# Designing a nanobody against a plasmid stabilization protein

The starting design was a nanobody directed at a plasmid stabilization protein from the Patescibacteria group. All structures and changes in binding described here were computed, and none was measured. Residues are numbered sequentially along each chain, without an antibody numbering scheme.

Target sequence: MYRPTYTRRFEKEIKKFPKKEQVGILEKIESILENPRKFSIKLETTQPTVYRLRAGEYRIFFGLDDREKIMKIAKVERRTTQTYR

Starting nanobody: QVQLQESGGGLVQPGGSLRLSCAASGLTSSNGSMSWYRQAPGKERELVATTVSIGNYVQYADSVKGRFTISRDNAKNTVSLQMNSLKPEDTAVYYCNLVRHVDDVRENYWGQGTQVTVSS

The predicted pose of the binder on its target:
Amino acid sequence: MYRPTYTRRFEKEIKKFPKKEQVGILEKIESILENPRKFSIKLETTQPTVYRLRAGEYRIFFGLDDREKIMKIAKVERRTTQTYR
Amino acid sequence: QVQLQESGGGLVQPGGSLRLSCAASGLTSSNGSMSWYRQAPGKERELVATTVSIGNYVQYADSVKGRFTISRDNAKNTVSLQMNSLKPEDTAVYYCNLVRHVDDVRENYWGQGTQVTVSS
Repeated sequence: MYRPTYTRRFEKEIKKFPKKEQVGILEKIESILENPRKFSIKLETTQPTVYRLRAGEYRIFFGLDDREKIMKIAKVERRTTQTYR
Repeated sequence: QVQLQESGGGLVQPGGSLRLSCAASGLTSSNGSMSWYRQAPGKERELVATTVSIGNYVQYADSVKGRFTISRDNAKNTVSLQMNSLKPEDTAVYYCNLVRHVDDVRENYWGQGTQVTVSS
């Protein structure tokens, strides 16, 4: 099981959202700590590797340290994807 | 400079209780993830309990669930571990750990440890 840690950026970003949605984002993160890779998408062009988790209308970006068993939650954003227009 | 100071270790009989405390000094504004680890002689260090910097999530090792309670006082930058129903298997050096992230840099701090001995 991974230990979650939150960056200052994530802490600032999550506070911009309604409190009910903040709870939902945190609960989603907590629900995947046993196997974060299974429930996320690896972003193949990044070093260090970044993973993306979907929580409703939100996208959460995180890194993993397998040696220390840490899940670093780096940022969160709300939106629809514009990746392929 | 961030420093961690553990206290509250000692010798206790099986079934007894201890409360460990860890005070973090040198923090300006950031609360990181604070945890307790332990290491028994001849064993690898293991996570005992952890808190998070936001929300109410706590995590416990299976071997201590229902017996240990982690709590955090953000005003004092202190994390505590209430250890009840102690067993000889809980004998170890207990370490406080703080992890925080400043941009891309992970800061990882350890205390010096406090000995807990459970002996019949």

The nanobody sat across a strand near the target's N-terminus and the helices beside it. Its S33, S35, Y37, T50 and N97 all hydrogen-bonded to the target's R3. In CDR2, I54 and Y57 lay against largely nonpolar surface, while S53 bonded to the target's E11. In CDR3, V99, H101 and R106 covered the area around the target's T5, I70 and K72. Each trial mutated the best design so far, called the baseline, and was compared with it.

Trial 1. Y57F and D104K were made together. The nanobody's Y57 had rested against the target's P4, E30 and L33, and its D104 had grazed the target's K72. The prediction was that a nanobody taking on both would engage the target far less well. The variant could not be placed reliably, so its contacts were unknown. Losing the tyrosine hydroxyl may have mattered, as may putting a positive charge near K72, but the two effects could not be separated.

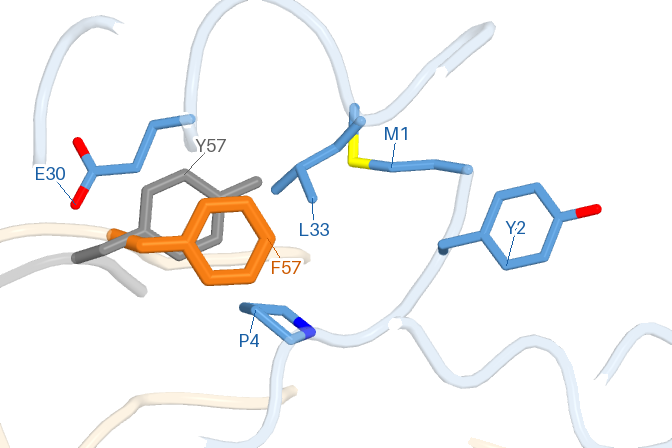
Y57F is shown near the target's P4, E30 and L33, with the old side chain in gray, the new one in orange and target residues in blue. Dashes in these pictures mark polar contacts in a single prediction; the discussion ignores those that don't recur across predictions.

Trial 2. T50N changed a CDR2 threonine that had both touched and hydrogen-bonded to the target's R3. Introducing it gave no real shift in predicted binding, and the baseline stayed. N50 still lay against R3 but made no hydrogen bond to it. The nanobody's S33 moved its bonding from R3 to the backbone of the target's P4, and its Y37 closed against R3. The polar network around this arginine seemed able to rearrange at little cost.

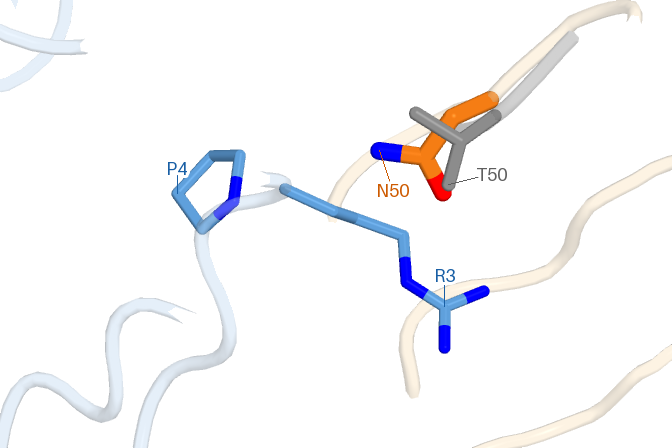
T50N is shown with the target's R3 and P4.

Trial 3. H101F replaced a CDR3 histidine that had hydrogen-bonded to the target's T5 and leaned on T7 and K72. The variant's predicted affinity stayed about level with the baseline, and it was not kept. F101 covered T5, I70 and K72 without the hydrogen bond. The nanobody's D104 gained a salt bridge to K72, while its S29 and T50 lost their bonds to the target's R8 and R3. Gains and losses may simply have cancelled.

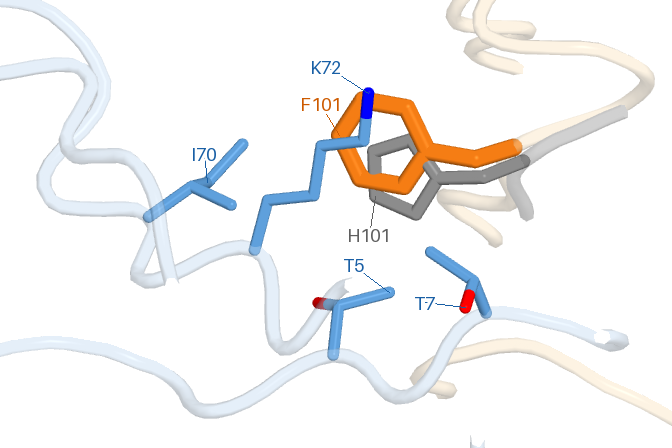
H101F is shown among the target's T5, T7, I70 and K72.

Trial 4. S30G removed the side chain of a CDR1 serine that had no consistent contact with the target. The sequence containing it was predicted to bind far more loosely and was discarded. No dependable binding pose emerged, and no direct contact at this position accounted for the drop. Glycine gives a backbone extra freedom, so it may have unsettled the shape of CDR1.

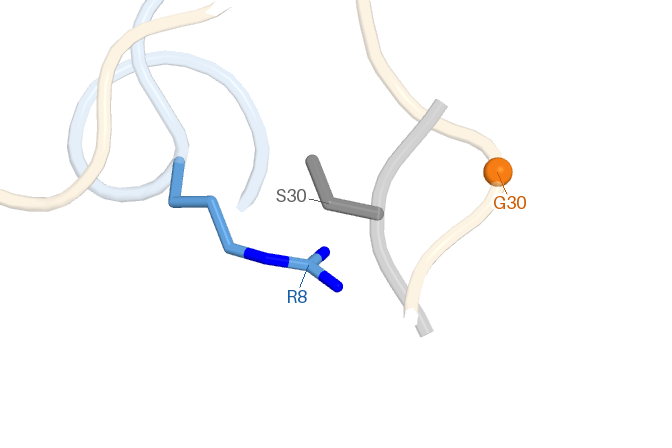
S30G is shown near the target's R8, with the variant overlaid on the earlier design's pose.

Trial 5. I54L and Y57R altered CDR2 together. I54 had nestled against the target's Y6, F10, E11 and L26, and Y57 against P4, E30 and L33. With both mutations, engagement was expected to be impaired, so the baseline stood. L54 retained only L26 and R57 only E30, with no salt bridge. The nanobody's S29 also lost its bond to R8, and its T50 let go of R3. Poorer coverage of the nonpolar surface was a likely cause, though neither mutation could be blamed individually.

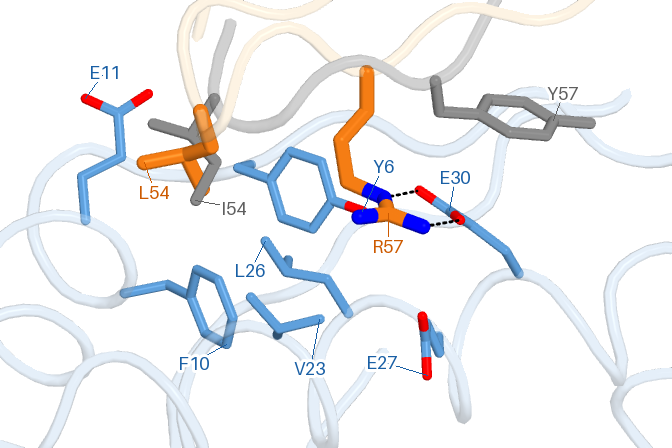
I54L and Y57R are shown with target residues including Y6, F10, E11, L26 and E30.

Trial 6. Q59G removed a CDR2 glutamine that had lain against the target's M1 and hydrogen-bonded to the backbone of Y2. What followed was an improvement in predicted binding, and the variant became the baseline. G59 only brushed M1. Elsewhere, the nanobody's H101 settled against the target's T5, and its V99 drew away from I70. These contacts did not explain the gain, although they suggested that holding the target's N-terminal tip was unnecessary.

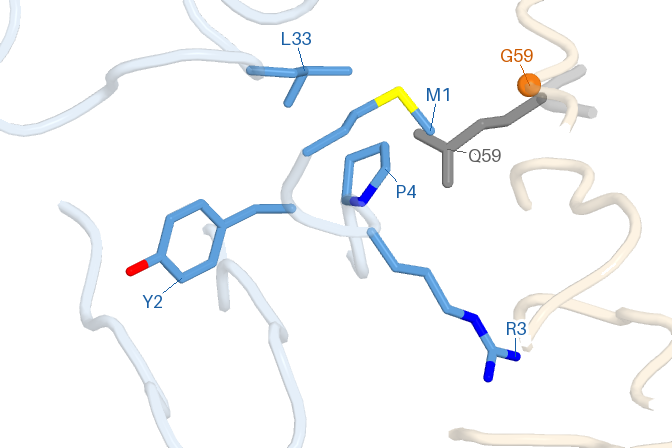
Q59G is shown beside the target's M1, Y2 and R3.

Trial 7. H101W put a larger ring in place of the histidine, which now touched the target's T5, T7 and K72 and still hydrogen-bonded to T5. The variant's computed affinity rose above the baseline, and W101 was carried forward with G59. Tryptophan kept the same partners and the hydrogen bond. Its indole offers a broad face together with an NH donor, which probably suited the threonines and the aliphatic stem of K72. Phenylalanine, neutral in trial 3, had offered a ring with no donor.

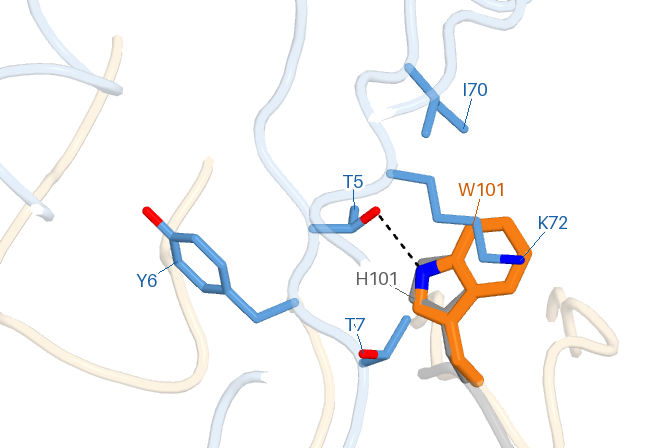
H101W is shown against the target's T5, T7 and K72.

Trial 8. I54W enlarged the CDR2 isoleucine, which in this baseline rested on the target's Y6, F10 and E11. The sequence containing it bound much more loosely in the prediction and was set aside. W54 kept F10 and E11 and reached I14, K15 and L26, but it lost Y6. Touching more residues evidently did not guarantee a better fit. The wide indole may have been the wrong shape to sit between the target's strand and helices.

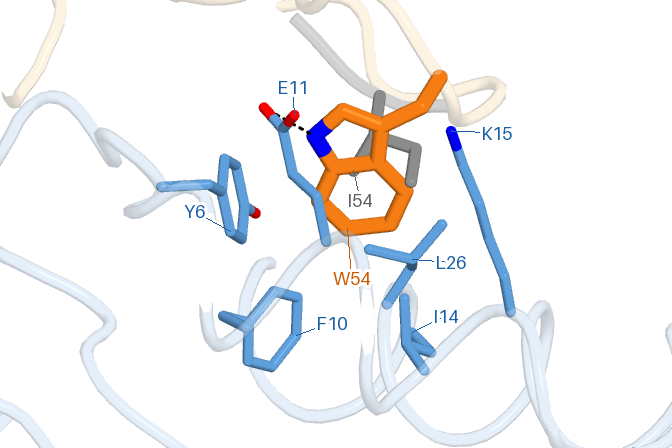
I54W is shown with the target's Y6, F10, E11, I14, K15 and L26.

Trial 9. I54Y was paired with R106M. I54 had contacted the target's Y6, F10 and E11, while R106 in CDR3 had formed a salt bridge with the target's D65 and lain against I70. Taking on both was predicted to enhance engagement, and this design became the baseline. Y54 gave up F10 but kept Y6 and E11, extended to I14, K15 and L26, and hydrogen-bonded to Q22. M106 only skimmed D65, E68 and I70. A ring that spanned the patch and ended in a polar tip was an attractive explanation, but the gain belonged to the pair.

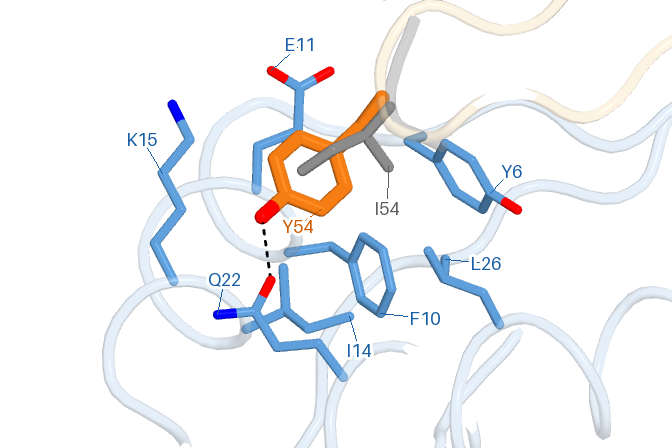
I54Y is shown with target residues including Y6, E11, I14, K15, Q22 and L26.

Trial 10. S33T was combined with G59Q, which restored the original glutamine. S33 in CDR1 had hydrogen-bonded to the target's R3, including through the backbone, and G59 had made no lasting contact. Introducing the pair left predicted binding about the same, and the baseline was retained. T33 bonded to the backbone of P4 and touched T5, while Q59 recovered its contacts with M1 and Y2. Around R3, the nanobody's Y37 and L47 gained packing, T50 lost its bond and V99 lost contact. The changes may have offset one another, or each may have mattered little.

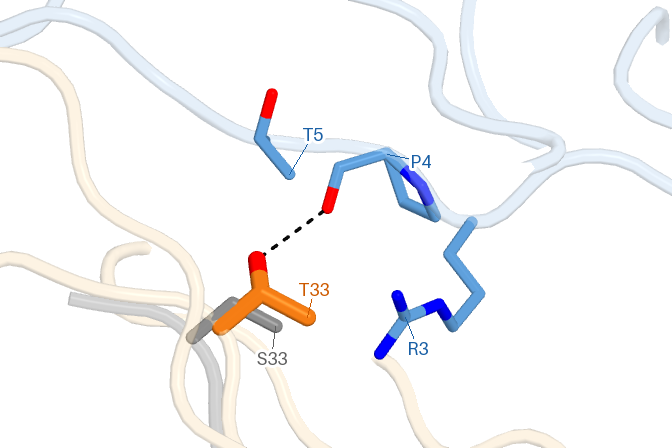
S33T is shown beside the target's R3, P4 and T5.

Trial 11. S53W replaced the small CDR2 serine that hydrogen-bonded to the target's E11. The variant's predicted affinity sank far below the baseline, and it was dropped. W53 found no stable partner on the target. The nanobody's S33 and T50 also lost their bonds to R3, although Y37 and L47 moved against it. Similar changes at R3 had been tolerated before, so the likelier causes were the missing bond to E11 and the bulk of tryptophan.

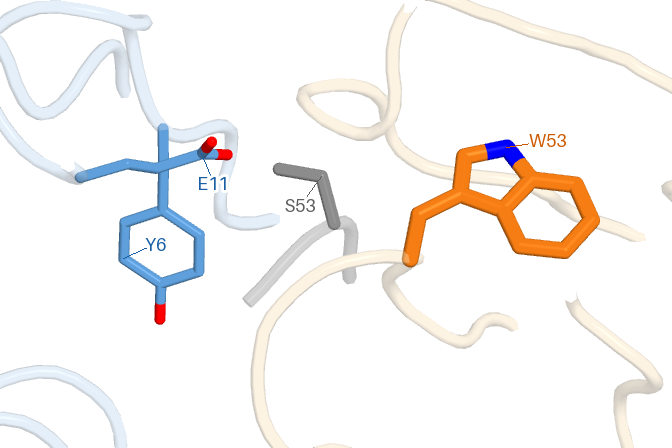
S53W is shown near the target's Y6 and E11.

Trial 12. S33T was made alone, adding a methyl group to the serine that bonded to the target's R3. The sequence containing it was modelled to bind with essentially unchanged tightness and was not adopted. T33 again bonded to the backbone of P4 and touched T5, with the same rearrangement around R3 as in trial 10. Either small hydroxyl side chain seemed to serve. Taken together, the two trials also implied that glycine had little advantage over glutamine at position 59 in this background.

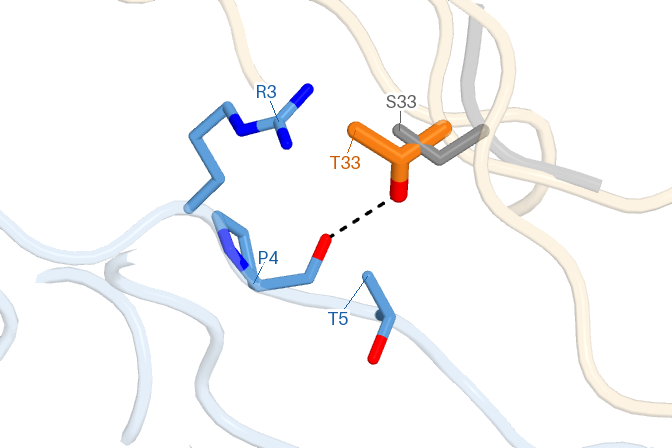
S33T is shown on its own with the target's R3, P4 and T5.

Trial 13. D103N removed the charge from a CDR3 aspartate that had no regular contact with the target. With this mutation, engagement was expected to be preserved, and the baseline did not change. N103 likewise stayed clear of the target, although the neighboring D104 gained a backbone hydrogen bond with the target's K72. Position 103 probably faced solvent, where such a conservative swap would matter little.

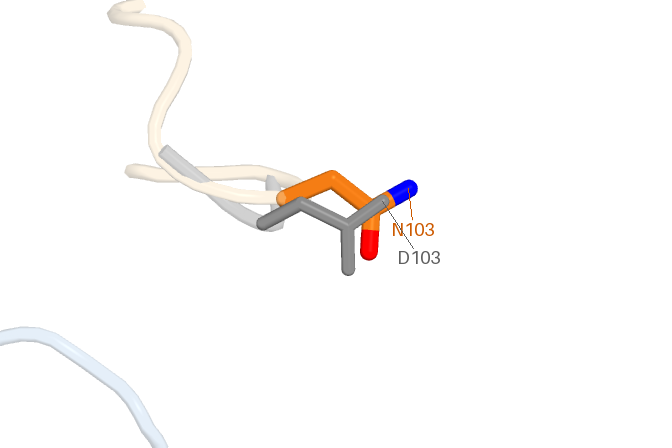
D103N is shown with no target residue near enough to draw.

Trial 14. N31S and L98P were introduced together. N31 in CDR1 had hydrogen-bonded to the target's E11, and L98 in CDR3 had only grazed R3. The result was a steep decline in predicted binding, and both were discarded. S31 instead touched T7 and bonded to the backbone of R8, while P98 made no sustained contact. The nanobody's S33 and T50 lost their bonds to R3, despite added packing from Y37 and L47 there and from M106 against I70. Proline may have distorted the base of CDR3, but the lost bond to E11 could also have contributed.

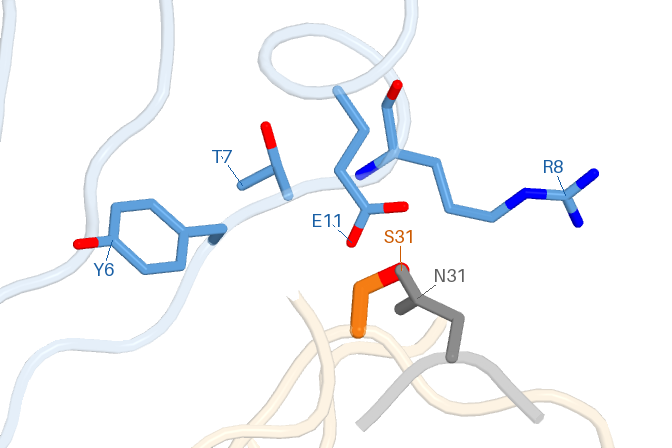
N31S is shown with the target's Y6, T7, R8 and E11.

Trial 15. L98V shortened that same leucine, at the fringe of the target's R3, with no accompanying mutation. The variant's computed affinity fell well below the baseline, which therefore remained. V98 had no persistent target contact, and the nanobody's S33 lost a bond to R3 as its L47 moved closer. These small changes did not explain so large a drop. Leucine may have supported the nanobody's own structure between N97 and V99, a role that neither valine nor proline would necessarily fill.

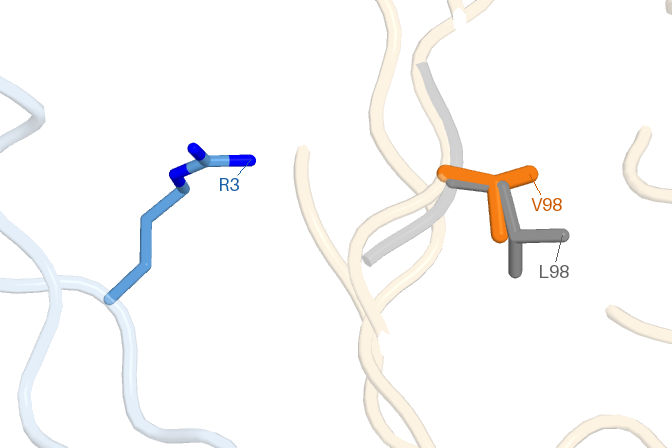
L98V is shown near the target's R3.

Trial 16. Y54H exchanged the tyrosine that lay against the target's Y6, E11, I14, K15 and L26 and hydrogen-bonded to Q22. The sequence containing it was predicted to bind more loosely, so tyrosine stayed. H54 touched the same patch but made no bond to Q22. Its shorter, more polar ring probably could not reach the glutamine and suited I14 and L26 less well. This supported the idea that the length and hydroxyl of tyrosine were useful here.

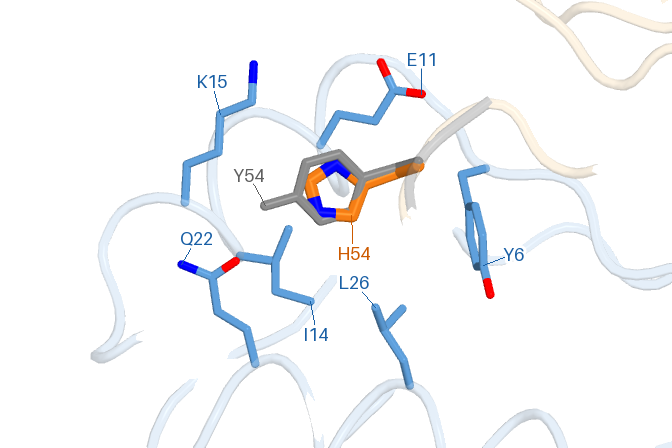
Y54H is shown among the target's Y6, E11, I14, K15, Q22 and L26.

The best design overall came from trial 9 and carried I54Y, Q59G, H101W and R106M. Its predicted binding was far better than that of the start, and its interface was modelled with confidence.

Final nanobody: QVQLQESGGGLVQPGGSLRLSCAASGLTSSNGSMSWYRQAPGKERELVATTVSYGNYVGYADSVKGRFTISRDNAKNTVSLQMNSLKPEDTAVYYCNLVRWVDDVMENYWGQGTQVTVSS

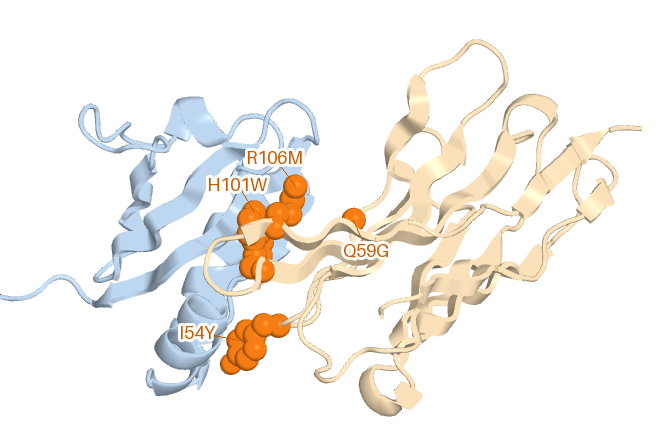
The whole final complex is shown with the target in pale blue, the nanobody in pale orange and the side chains that differ from the start as orange spheres.

The predictions favored a nanobody that surrounded the target's R3 with uncharged polar side chains, here S33, S35, Y37, T50 and N97, although individual bonds could be traded. They favored small hydrogen-bonding residues, N31 and S53, facing the target's E11. Tyrosine was preferred at position 54, spanning the target's Y6, I14 and L26 and reaching Q22, with V52 and Y57 covering the surface around P4. In CDR3, the best design placed V99 against the target's R3, T5 and I70 and an acidic D104 opposite K72. Position 101 did best with tryptophan, a large ring able to hydrogen-bond to T5.

Neither the contact from position 59 to the target's N-terminus nor the salt bridge from position 106 to D65 appeared necessary. The predictions argued against tryptophan at 53 or 54, histidine at 54, and the combinations Y57F with D104K, I54L with Y57R, and N31S with L98P. They also favored leaving the nanobody's S30 and L98 alone, since mutations there were very costly even though those residues made little or no contact with the target.